Student: The target is a helix-turn-helix transcriptional regulator from Mobiluncus: MTKSITWYEETVAGDSVNQVARKTGLSQSTLNRQVTQYYQLSPEAAVTIARAYKVDTLEALIVTDLITPEEAASYRNVDLDSLVPSVLERATDTQLTRELTRRLNMLAEMQASQD

The starting minibinder is: MSGESERERRRRERRELRRQMFELLELTDLLAAMQERSARARARGESGESEEERERERERQRAFLRMLQRYVEEAQAELRAL

Where do they meet?

Tutor: The binder's two helices lie across a largely helical surface. Its M21, L25, L31, L65 and V72 meet a hydrophobic strip formed by target L96, L100, L104 and L107, while F64, M67 and Y71 reach target L66, E44 and V47. Salt bridges involve target R51, D93, R103 and D115. All structures and binding effects here are computed predictions, not measurements.

Student: What does the first candidate, R58N+L79F in helix 2, do?

Tutor: Computed binding stays about level, so the starting design remains the current lead. R58 rests against target Q114, which the shorter asparagine only grazes. Position 79 touches target D93 as either leucine or phenylalanine.

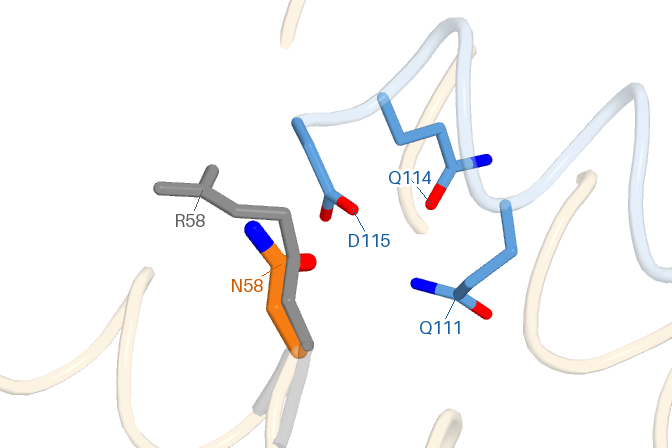
R58N near target Q111, Q114 and D115, with the old binder overlaid on the new pose; old side chains are gray, new ones orange and target residues blue. Throughout, dashed lines are the polar contacts of just the one model drawn; some don't hold up in repeat predictions, and the text doesn't count them.

Student: And E16L, in helix 1?

Tutor: It is predicted to be harmless, but isn't kept. Neither side chain holds a steady target contact, so the added hydrophobic surface probably has nothing to bury against.

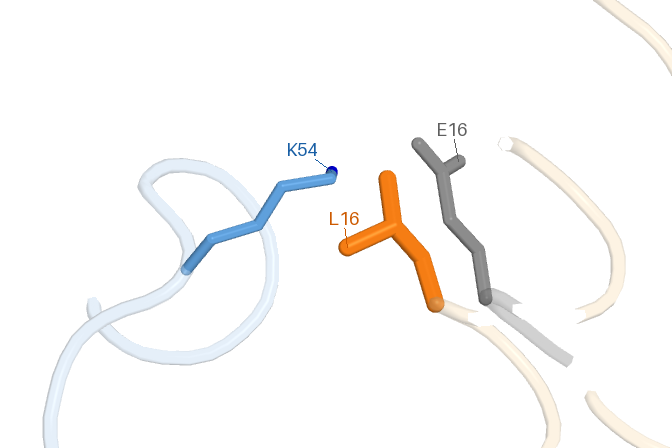
E16L with target K54.

Student: What about V72F, in helix 2?

Tutor: Computed binding hardly moves, and valine stays. The ring keeps valine's contacts with target L100 and L104 and adds T97 and T101. However, binder Q69 loses target L104 and binder M21 loses L96, so gains and losses may cancel.

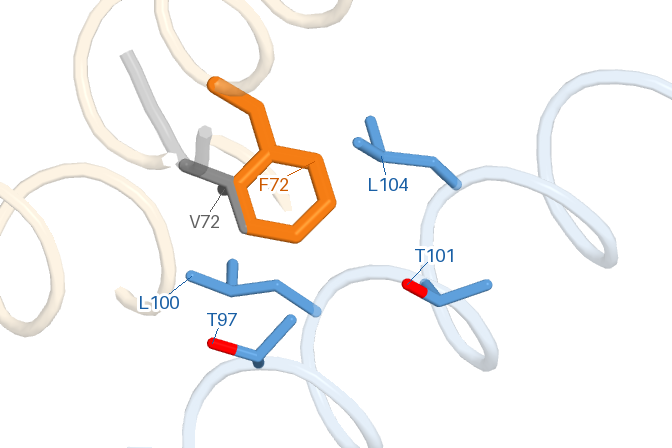
V72F with target T97, L100, T101 and L104.

Student: M21I, in helix 1?

Tutor: That is predicted to be neutral and is set aside. Isoleucine gives up target D93 but still covers L96 and L100, suggesting that the hydrophobic contacts matter more here.

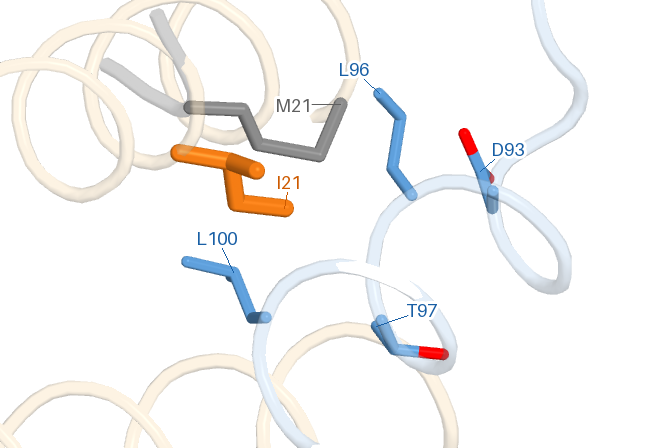
M21I with target D93, L96, T97 and L100.

Student: Further along that helix, what about R37Q+S38A?

Tutor: The candidate is predicted to bind about as tightly, so the current lead stands. The original residues only brush target E71 and Q114, and their replacements make no steady contact. Binder Q35 also loses hydrogen bonds to target Q111 and Q114, at no evident net cost.

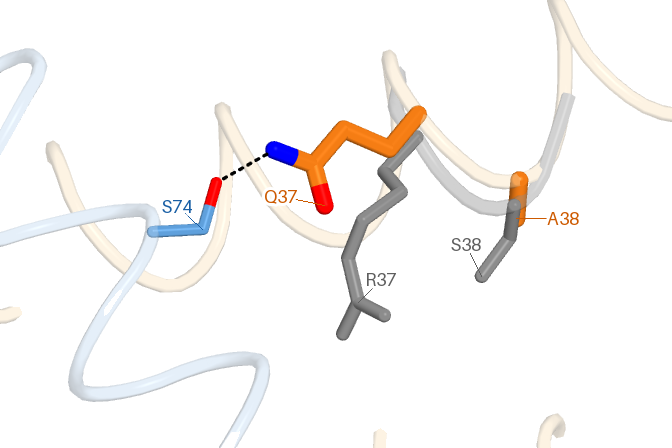
R37Q+S38A near target S74, with the old binder overlaid on the new pose.

Student: And next door, A39L?

Tutor: Computed binding is essentially unchanged, and alanine stays. It skims target Q114, whereas leucine reaches M110. That hydrophobic contact may be offset by the loss of binder Q35's backbone hydrogen bond to target Q114.

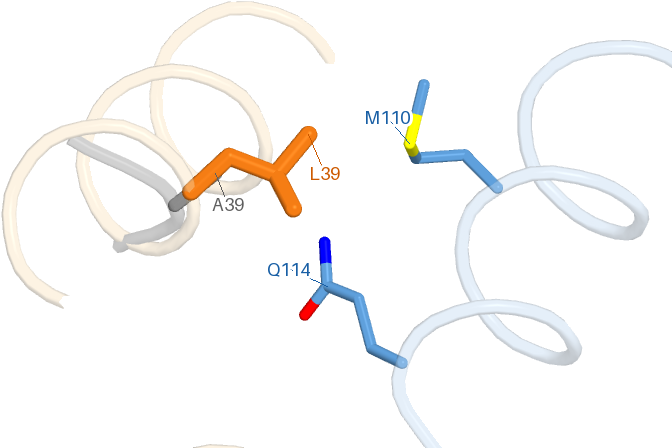
A39L near target M110 and Q114, with the old binder overlaid on the new pose.

Student: How does R14S, early in helix 1, fare?

Tutor: It is predicted to be harmless, though it isn't adopted. Arginine forms a salt bridge with target D93, which serine scarcely reaches. Binder R18 also pairs with D93, perhaps making R14 dispensable.

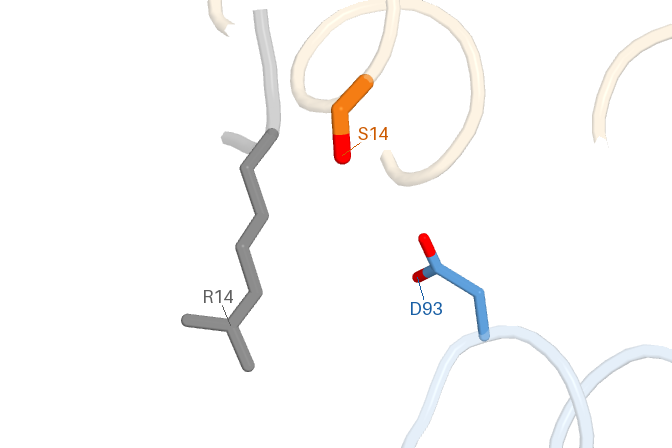
R14S with target D93.

Student: What happens with A63R, in helix 2?

Tutor: Computed binding goes up, and this candidate becomes the current lead. Alanine has no steady target contact, but arginine lies against target P43, E44 and L66 and forms a salt bridge with E44. Binder R60 also settles against target L66. Arginine's length and positive tip plausibly suit this mixed hydrophobic and acidic patch.

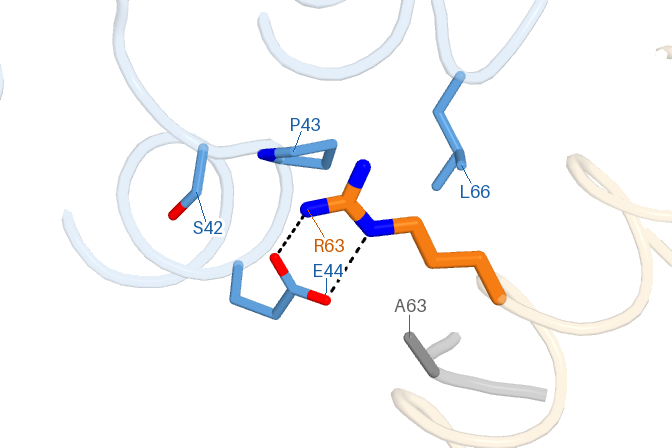
A63R with target S42, P43, E44 and L66.

Student: And L25D, in the middle of helix 1?

Tutor: It is predicted to be harmful, so leucine stays. Leucine nestles against target L100 and R103. Aspartate still touches L100 and gains a salt bridge with R103, but the backbone hydrogen bond to R103 goes, as does binder T28's hydrogen bond to it. Putting a charge against the hydrophobic strip probably costs more than the bridge repays.

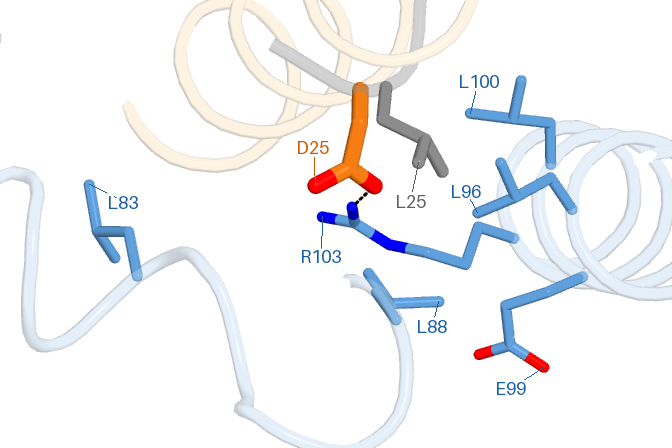
L25D with target L83, L88, L96, E99, L100 and R103.

Student: One turn further on, D29S?

Tutor: Computed binding holds steady, and the mutation is left out. The salt bridge to target R103 becomes a hydrogen bond, and serine also touches target L83. A neutral polar partner seems sufficient here.

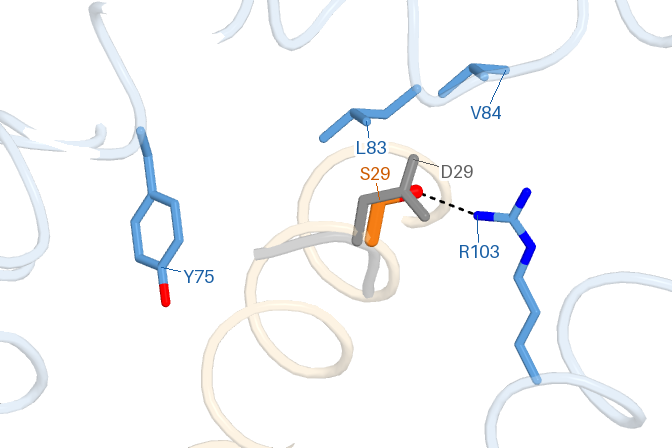
D29S with target Y75, L83, V84 and R103.

Student: What about nearby E26D?

Tutor: No real change in binding is predicted, so glutamate remains. The shorter aspartate loses target L83 but preserves the backbone hydrogen bond to target Y75, which apparently tolerates either length.

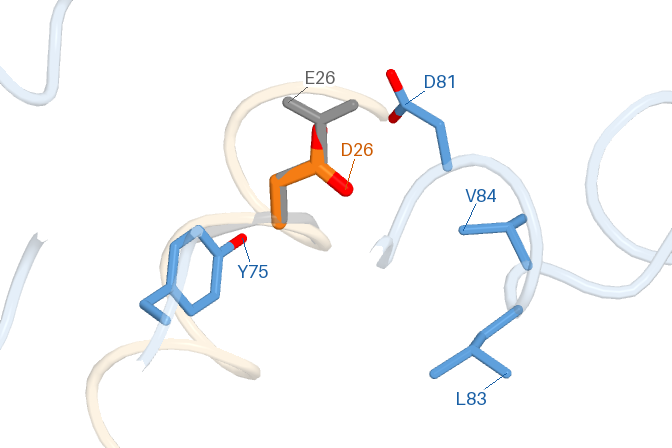
E26D with target Y75, D81, L83 and V84.

Student: Still in helix 1, L30I+A33G?

Tutor: This candidate is predicted to bind more tightly and becomes the current lead, retaining A63R. Position 30 keeps target Y75 and trades I67 for L58, while position 33 has no steady contact before or after. Binder Q20 gains a hydrogen bond to target R51. Branched isoleucine may fit this hydrophobic patch better, but neither mutation can be credited separately.

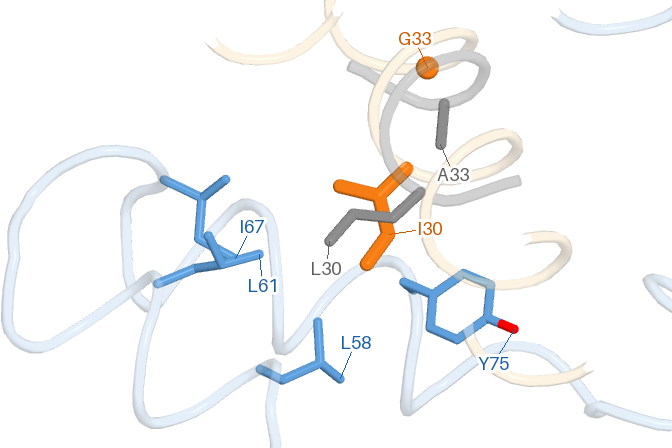
L30I+A33G with target L58, L61, I67 and Y75.

Student: How about F64Y, in helix 2?

Tutor: Computed binding goes down, and phenylalanine stays. Its ring sits among target L61, L66 and I67, and tyrosine loses L61. The added hydroxyl is probably a poor match for these nonpolar surroundings.

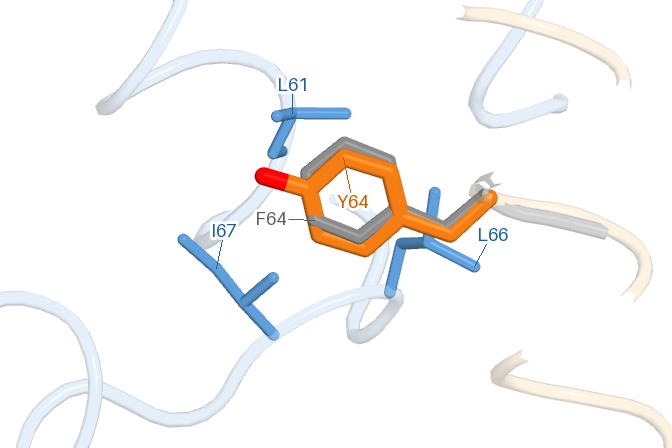
F64Y with target L61, L66 and I67.

Student: And R14H+M67Y, one in each helix?

Tutor: Together they are predicted to be harmful and are dropped. Histidine replaces the salt bridge to target D93 with a hydrogen bond. Tyrosine keeps methionine's contacts with target P43, E44 and L66 but loses V47. Since serine is tolerated at 14, the rigid ring at 67 is the likelier cause, though the pair doesn't establish that.

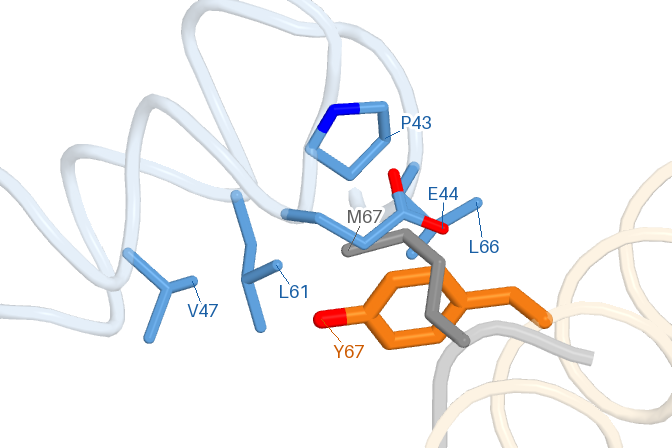
M67Y with target P43, E44, V47, L61 and L66.

Student: What does L25W+M34N do in helix 1?

Tutor: The candidate is predicted to bind more weakly, so the current lead stands. Tryptophan spreads beyond target L100 and R103 to V84, L88, L96 and E99, but the backbone hydrogen bond to R103 disappears, and binder T28 loses target L107. Position 34 touches target E71 either way. The bulky ring may disturb its neighbours, although M34N could also be responsible.

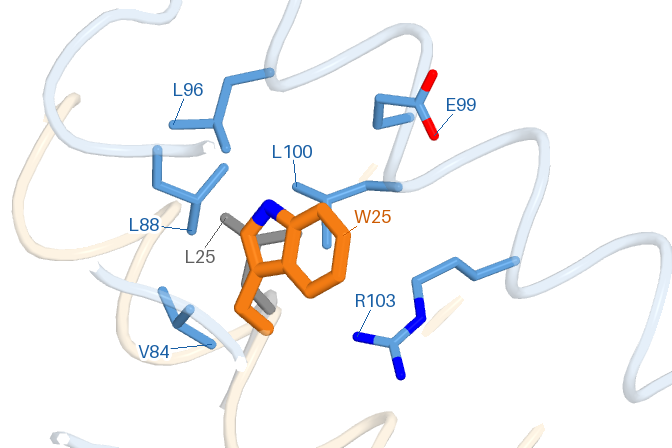
L25W with target V84, L88, L96, E99, L100 and R103.

Student: And F22V, in the same helix?

Tutor: It is predicted to be helpful and joins the current lead. Phenylalanine lies against target L88, E89 and L96, while valine just grazes L88, so its own contacts don't explain the gain. Binder R18 gains a hydrogen bond to target L88's backbone, and binder R37 a salt bridge with target E71. Removing the ring may let the helix settle better.

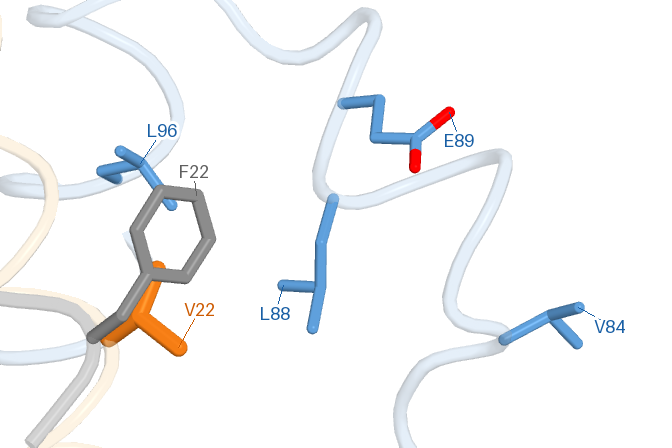
F22V with target V84, L88, E89 and L96.

Student: What about M67A, in helix 2?

Tutor: Computed binding falls, and methionine stays. Alanine loses the contacts with target P43, E44, V47 and L66, and binder R63 slips off L66. Together with the tyrosine candidate, this suggests the position needs a long, flexible hydrophobic side chain.

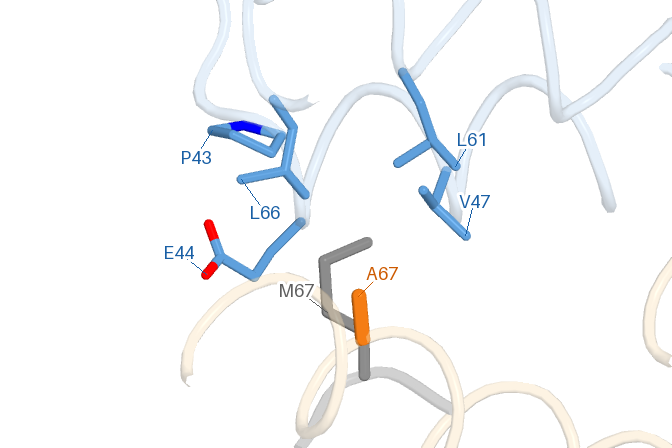
M67A with target P43, E44, V47, L61 and L66.

Student: Which design is best overall?

Tutor: The one carrying F22V+L30I+A33G+A63R, which is predicted to bind far more tightly than the start, with a confidently modelled interface: MSGESERERRRRERRELRRQMVELLELTDILAGMQERSARARARGESGESEEERERERERQRRFLRMLQRYVEEAQAELRAL

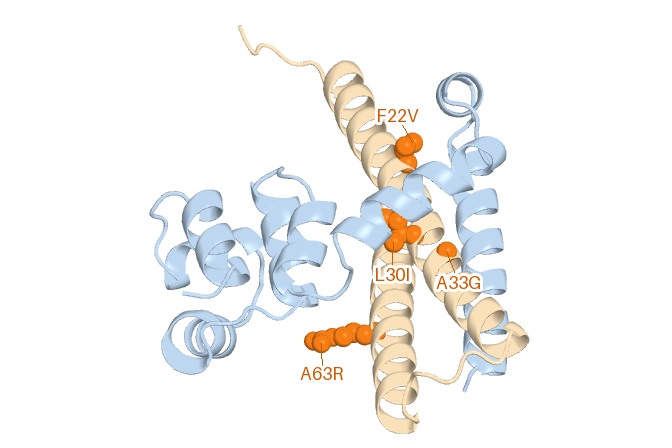
The final complex, with the target pale blue, the binder pale orange and side chains that differ from the start as orange spheres.

Student: So what does this target want from a binder?

Tutor: The predictions favor hydrophobic cover for its L96, L100, L104 and L107 strip, supplied by binder M21, L24, L25, L31, L65 and V72. On the patch around target L66, they favor phenylalanine at binder position 64, methionine at 67, and arginine at 63 to pair with target E44. Small valine is preferred to phenylalanine at 22, and I30 with G33 is favored as a pair.

Polar contacts complete the modelled interface: binder R18 with target D93, binder E23 with target R51, and binder T28 and D29 with target R103. Positions 14, 26 and 29 tolerate smaller polar residues.

The predictions disfavor aspartate at 25, tyrosine at 64 and alanine at 67 and, less certainly, large rings at 25 or 67. Extra bulk at 39 or 72 adds contacts without raising computed binding.